Researcher: The target is a Rieske (2Fe-2S) protein from Alicyclobacillaceae.

Target sequence: MSTPLLAPVMVPVCPVDELPPGRRLLIEADRLQIVITNVDGRLYAFRNVCPHQGAPLMCGPITGTMVASAPHQYEYGCDNEIVRCPLHGWEFHMATGKSVAQRDTVSIKTYPVETNAEHILIQLPRQPENFAVHSAR

Starting binder sequence: GKLRPEPAPPGSYIYEYEYKGKIYHIIIVPLEDSKGNPKYFVVIIKDAEVLFKKIFPEKEFSMERILEIIENL

The two are predicted to dock like this:
Amino acid sequence: MSTPLLAPVMVPVCPVDELPPGRRLLIEADRLQIVITNVDGRLYAFRNVCPHQGAPLMCGPITGTMVASAPHQYEYGCDNEIVRCPLHGWEFHMATGKSVAQRDTVSIKTYPVETNAEHILIQLPRQPENFAVHSAR
Amino acid sequence: GKLRPEPAPPGSYIYEYEYKGKIYHIIIVPLEDSKGNPKYFVVIIKDAEVLFKKIFPEKEFSMERILEIIENL
């Protein structure tokens, strides 16, 4: 047994009522910064770093984006599914971390988020030694 | 140094700071910890590189302090 099995852990973040729709949390788990956001009752969690230039994604708008519909035609879609980098406007799907309009190799790390009757929980690869929760106002 | 506010999403503040011919971007995000204490998340960027990031307690935060950090980088 040379390497322990990586077992994900569910870490309590906060009571459900402390992250209502439209609010965001910044999580510090050891050296990681993770955003948790509630968009119309859907919870997303992703690393708080835009891969382009390191800008914090927690202050980026959550919107939709223009998607191709027919040759040379674009329509607004993916409403409230996209987080945009606040400095340079790079766009990422919050559910998957994949870039909308950039090369396939650009993505952000995402994390599963769950709720039980009272708490929001985030899945991390291991139990952090230091864990802090901040809400964005 | 010359400090200039920039457009930013609601709930955050972005500044451009010119110092000794170099351009820095400062991002400030007001936060609140789990006990309700106010804090500020500050990120300083130059040339596509994050040079500094820290969450400050309110009592340790001021724009003057942030500019001093830049001037001593």

Modeller: The structures are computed rather than measured, so every effect on binding is a prediction.

Researcher: The first round gives the binder F41→V, I45→L, V50→A and K53→Q. True or false: it is predicted to bind less well than the starting design, our current lead.

Modeller: True, its predicted binding is weaker. Binder F41 spans target L26, Q33, P56 and M58, whereas the small valine reaches only L26. That loss may outweigh a new hydrogen bond from binder Q53 to target Q33, though the substitutions can't be judged separately.

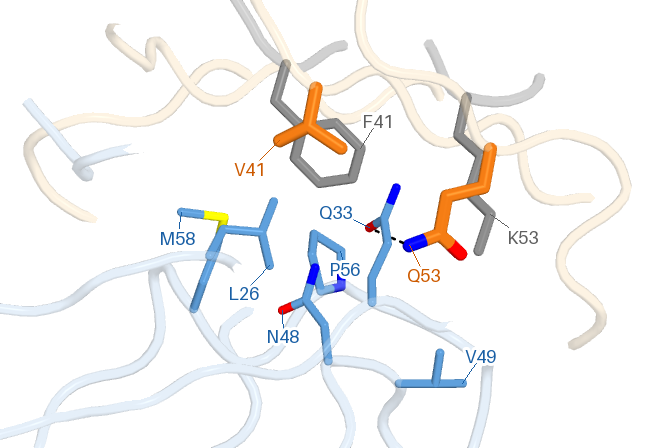
F41→V and K53→Q near target L26, Q33, P56 and M58, with old side chains gray, new ones orange and target residues blue. In every panel, a dashed line is a polar contact in that particular model; the description keeps to bonds found in a majority of the models.

Researcher: How does a variant with S12→W, V29→L, L31→Y and F41→Y stack up against the current lead?

Modeller: Far behind in predicted binding, with no reliable placement on the target. All the original residues touch target C59 or M58, and every replacement is larger, so crowding is a plausible cause.

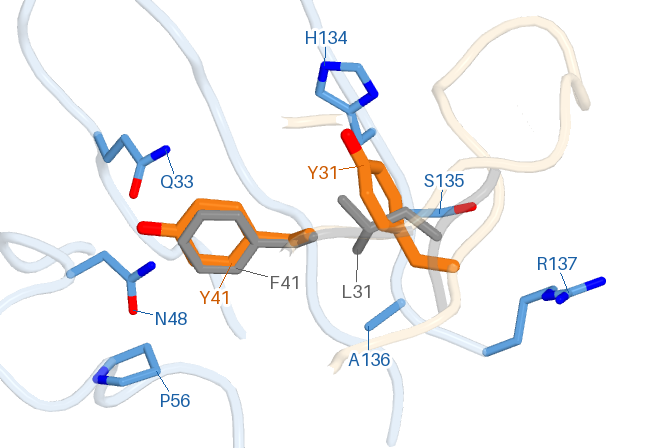
F41→Y and L31→Y near target Q33, P56 and H134, with the variant laid onto the earlier design's pose.

Researcher: What do H25→T, V29→I, S34→T and A48→K do to the strength of the complex?

Modeller: They are predicted to strengthen it, and this becomes the current lead. Isoleucine's extra carbon lets binder position 29 reach target P56 as well as M58 and C59, while binder T25 finds target L87. Both suggest better coverage of a nonpolar patch. Binder L31 and Y40 also gain hydrogen bonds to target R137, so the credit is hard to assign.

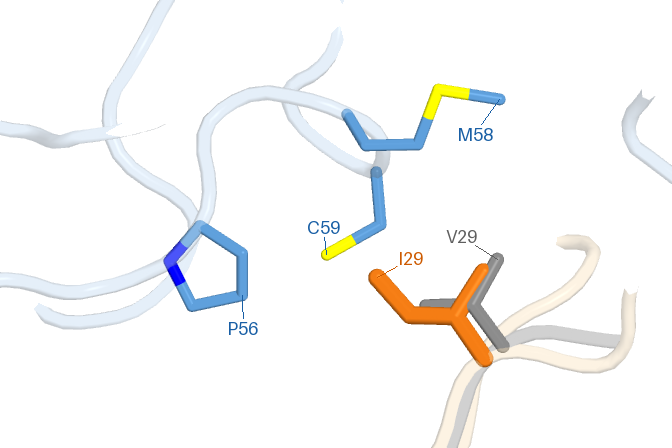
V29→I beside target P56, M58 and C59.

Researcher: Is a variant with I29→A, E32→N, P38→W and K53→R predicted to bind worse than the current lead?

Modeller: Yes, much worse. Alanine at 29 loses target P56 and only grazes M58 and C59. Target R137 loses its close contacts with binder positions 30, 31, 32 and 38, including backbone hydrogen bonds. New hydrogen bonds from binder R53 to target Q33, N48 and G54 apparently can't compensate.

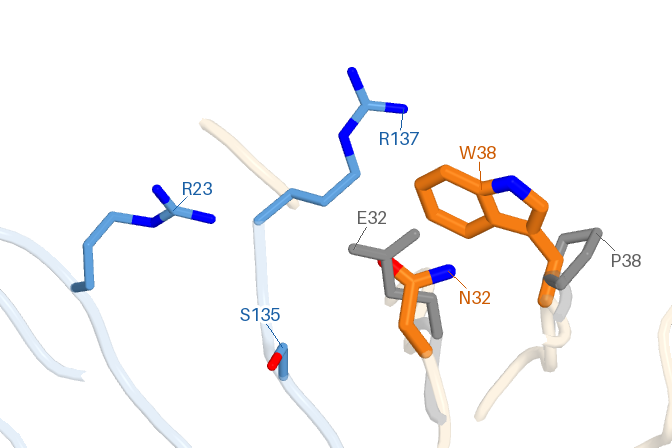
E32→N and P38→W near target S135 and R137.

Researcher: True or false: with I27→V, L31→I, K39→R and I45→L, predicted binding falls below the current lead's.

Modeller: True, it is weaker. Shortening binder I27, on the third strand, keeps target P56 but gives up L87. Further along, binder I31 touches target M58, H134 and S135 but lacks leucine's backbone hydrogen bond to target R137. Either loss could matter.

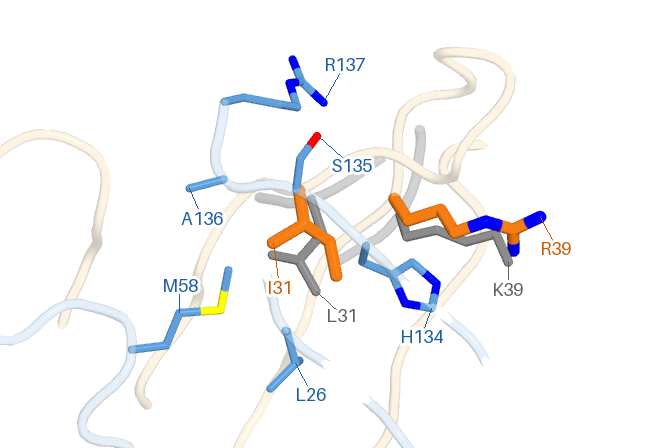
L31→I and K39→R near target M58, H134, S135 and R137.

Researcher: How do Y40→A and K48→Y stack up against the current lead?

Modeller: Behind it in predicted binding. The new tyrosine in the binder's loop adds target H52 and H88 to the existing contact with target Q53. But alanine can't replace binder Y40's hydrogen bond to target R137, and binder L31 loses its bond there too. I infer that holding R137 is worth more than the added aromatic contact.

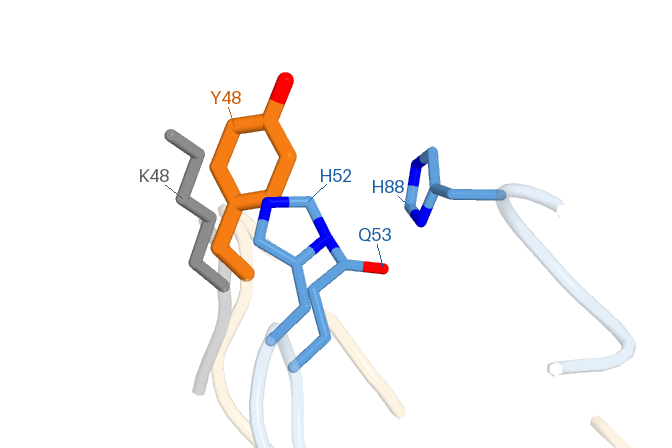
K48→Y beside target H52, Q53 and H88.

Researcher: What do P9→L, I29→L, L31→I and K48→Y do to the complex?

Modeller: They weaken it greatly in the prediction. Leucine at 9 loses target P61 and P86, and leucine at 29 loses target P56, suggesting that shape matters as well as hydrophobicity. Binder positions 14, 25 and 27 all leave target L87, and position 31 again loses its bond to target R137.

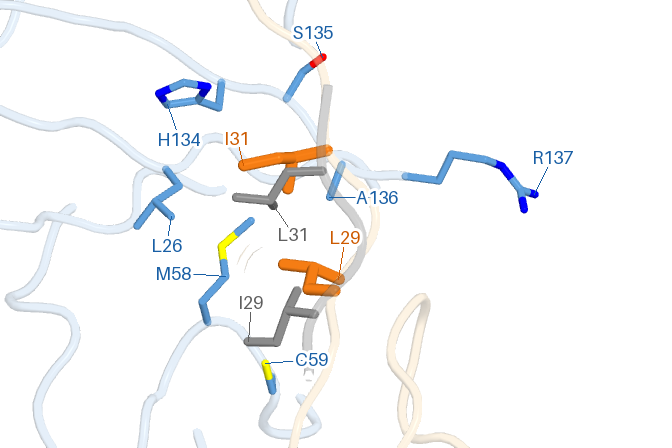
L31→I and I29→L near target M58, C59, H134 and S135.

Researcher: Is the variant with F41→L and E49→K worse at binding than the current lead?

Modeller: No, it is predicted to be better, and both substitutions carry forward. Binder L41, on the fourth strand, only brushes target Q33 and P56, where the ring made firm contact, and K49 just grazes target Q53. The gains lie elsewhere: binder I27 meets target A55, K39 meets target H134, and K53 meets target Q33. Removing the ring may let the sheet settle, although the still smaller valine was part of a losing variant.

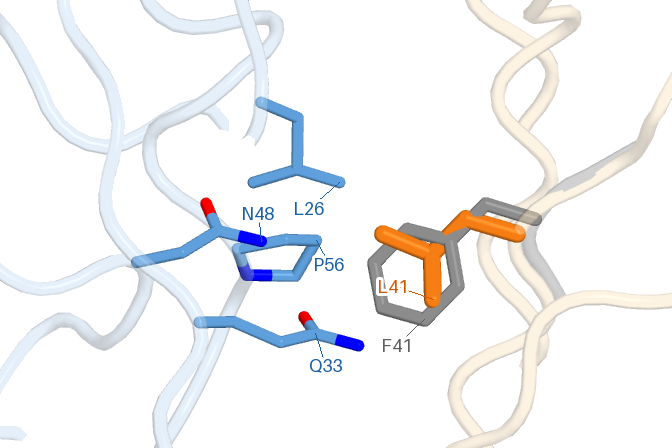
F41→L near target L26, Q33, N48 and P56.

Researcher: True or false: with P9→V and D33→L, the binder is predicted to bind less well than the current lead.

Modeller: True, and by a wide margin. Binder position 9 trades target P61 and P86 for C59 and A136. The backbone pairing with target R137 moves from binder P30 to L33, which suggests the binder has slid into a less favorable alignment.

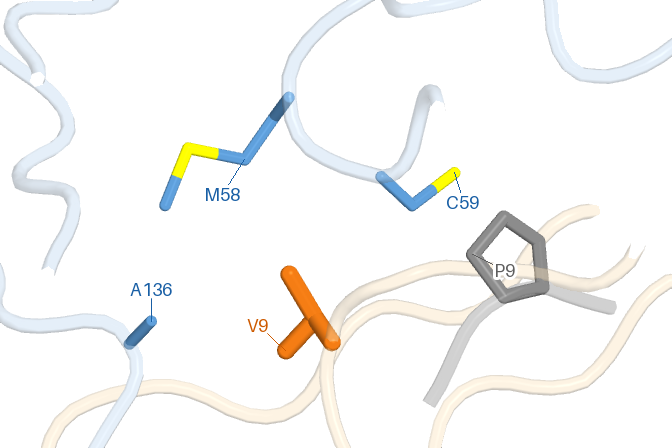
P9→V near target M58, C59 and A136, with the old binder laid onto the new pose.

Researcher: How does the combination P9→F, I27→R, L31→R and I45→L stack up?

Modeller: Far behind the current lead in predicted binding, and no dependable complex emerges. Binder I27 normally lies against target A55, P56 and L87. Burying arginine's charge among those nonpolar groups would be costly, though the other substitutions also alter contact residues.

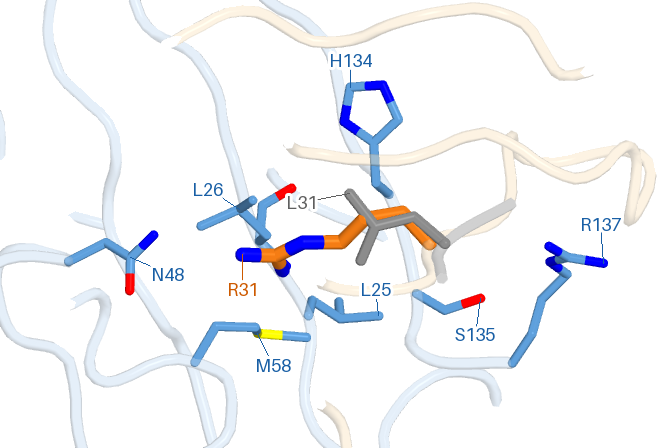
L31→R near target L26, M58 and H134, with the variant laid onto the earlier design's pose.

Researcher: What do L31→E, E32→V, L41→I and K53→Q do to the strength of the complex?

Modeller: They sharply weaken predicted binding, leaving the binder's position uncertain. In the current lead, binder L31 rests against target H134, while E32 pairs with the backbone of target S135 and lies alongside R137. Reversing that nonpolar-then-acidic pattern may suit neither site.

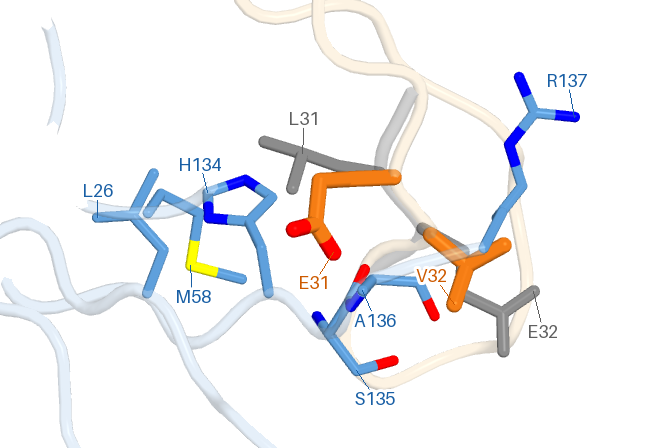
L31→E and E32→V near target H134, S135 and R137, with the variant laid onto the earlier design's pose.

Researcher: Is a variant with S12→G and L51→K worse than the current lead?

Modeller: Yes, predicted binding is worse. Binder S12 sits against target C59, which glycine hardly reaches, and glycine may also loosen the loop. Position 51 has no lasting target contact before or after, so the serine's loss is the likelier cause.

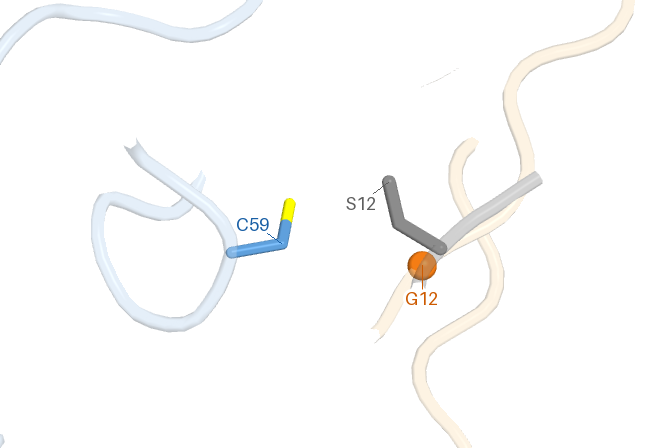
S12→G beside target C59.

Researcher: True or false: S12→T, I14→S, I27→K and Y40→F leave predicted binding weaker than the current lead's.

Modeller: True, far weaker, with no trustworthy binding arrangement. Binder I14 and I27 both cover target L87, and a small polar group and a charge seem poor replacements. Phenylalanine at 40 also lacks the hydroxyl available for bonding to target R137.

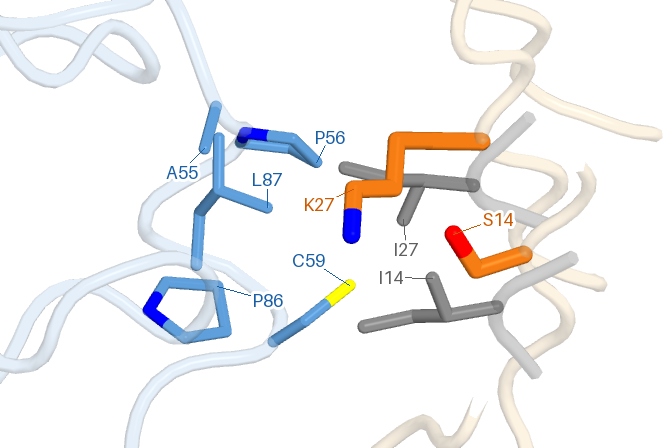
I27→K and I14→S near target A55, P56 and L87.

Researcher: How do P9→M, I27→L, L31→Y and K48→N stack up against the current lead?

Modeller: Far behind in predicted binding, and the binder finds no convincing placement. Position 27 stays nonpolar, but its branching changes beside target P56 and L87. Meanwhile, the proline against target P61 and P86 is gone, and a ring replaces the leucine by target H134. I can't single out a cause.

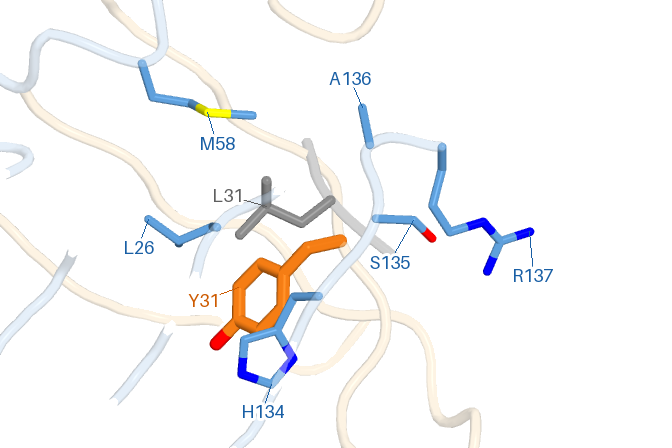
L31→Y near target L26, M58, H134 and R137.

Researcher: What do P9→L, P30→S, P38→Y and Y40→D do to the complex?

Modeller: They are predicted to weaken it. Binder S30 keeps the backbone pairing with target R137, and Y38 gains a hydrogen bond to that arginine while position 40 loses one. The clearer disruption is in the early loop: binder position 9 leaves target P61 and P86 for M58, C59 and A136, and binder S12 loses target C59.

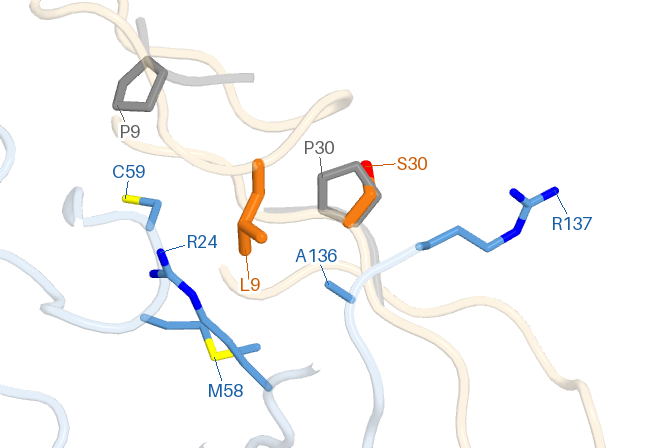
P9→L and P30→S near target M58, C59, A136 and R137, with the old binder laid onto the new pose.

Researcher: Is a variant with L31→F, D33→Q, P38→Q and I55→V predicted to bind worse than the current lead?

Modeller: Yes, far worse, and its docking is unresolved. A ring at 31 may fit poorly beside target H134, and valine shortens the side chain at 55 that meets target E28 and H134. Binder P38, which lies against target R137, is also replaced. These are only possible explanations.

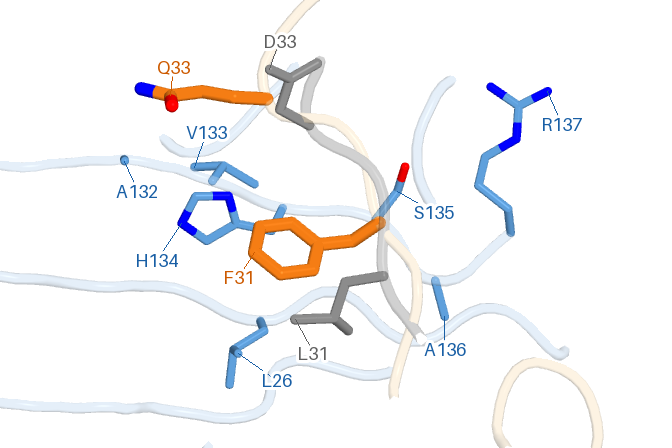
L31→F and D33→Q near target V133, H134 and R137.

Researcher: True or false: with P30→M, L31→Y, E32→L and I45→V, the binder no longer matches the current lead's predicted binding.

Modeller: True, it falls far short, with no credible bound structure. Binder residues 30 to 32 supply the backbone hydrogen bonds to target S135 and R137. Those bonds depend on strand geometry, which replacing the whole stretch could disturb.

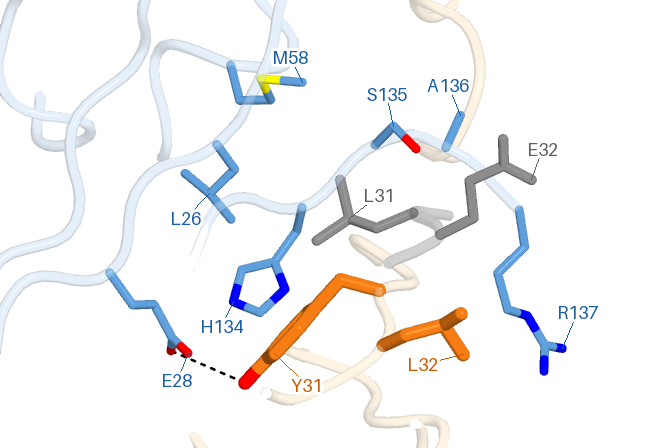
L31→Y and E32→L near target H134, S135 and R137.

Researcher: How does the pair E32→R and V43→I stack up against the current lead?

Modeller: Behind it in predicted binding. Both positions keep their partners, target S135 and R137 for 32 and target P56 for 43, while binder I27 loses target A55. Placing a positive charge beside target R137 may hurt, or the larger isoleucine may nudge the sheet away.

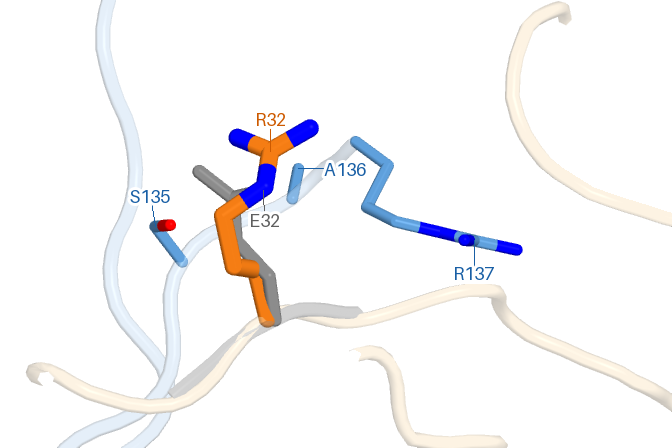
E32→R beside target S135, A136 and R137.

Researcher: What do E6→L, E16→A, K46→R and L51→K do to the strength of the complex?

Modeller: They are predicted to strengthen it, giving a new current lead. None of these positions holds a target contact before or after. Binder P9 regains target C59 and binder K39 loses target H134, which hardly explains the gain. An indirect effect through folding or charge is possible. L51→K also appeared in a losing variant, so it earns no separate credit.

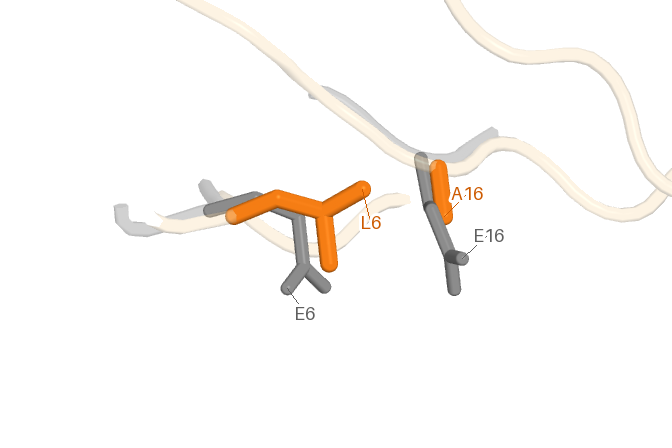
E6→L and E16→A, with no target residue close enough to be drawn.

Researcher: Which design is best overall?

Modeller: That last one, which is predicted to bind far better than the start and has a confidently modelled interface. It carries E6→L, E16→A, H25→T, V29→I, S34→T, F41→L, K46→R, A48→K, E49→K and L51→K.

Final binder sequence: GKLRPLPAPPGSYIYAYEYKGKIYTIIIIPLEDTKGNPKYLVVIIRDKKVKFKKIFPEKEFSMERILEIIENL

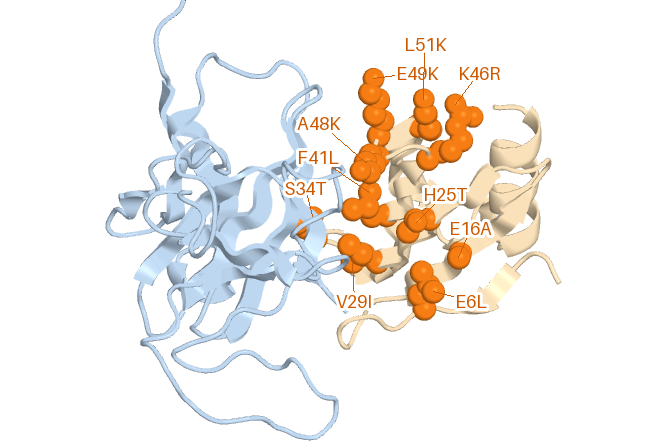
The whole final complex, with the target pale blue, the binder pale orange and side chains that differ from the start as orange spheres.

Researcher: What does this target want from a binder?

Modeller: The predictions favor branched nonpolar side chains over target A55, P56, M58, C59 and L87. Binder I27 and I29 are central, supported by I14, T25, V43 and I45. In the binder's early loop, they favor proline at 9 against target P61 and P86, and a small serine at 12 against target C59.

They also favor backbone pairing from binder P30 and E32 to target R137 and S135, with leucine at 31 and isoleucine at 55 against target H134. At the edges, binder K48 meets target Q53, and binder K53 hydrogen bonds to the backbone of target N48. A medium-sized leucine appears to suit binder position 41.

The predictions disfavor charge at binder position 27, aromatic or charged residues at 31, shrinking 27 or 29, and replacing P9, E32 or Y40. Since substitutions always come in groups here, these preferences are inferred from patterns across variants.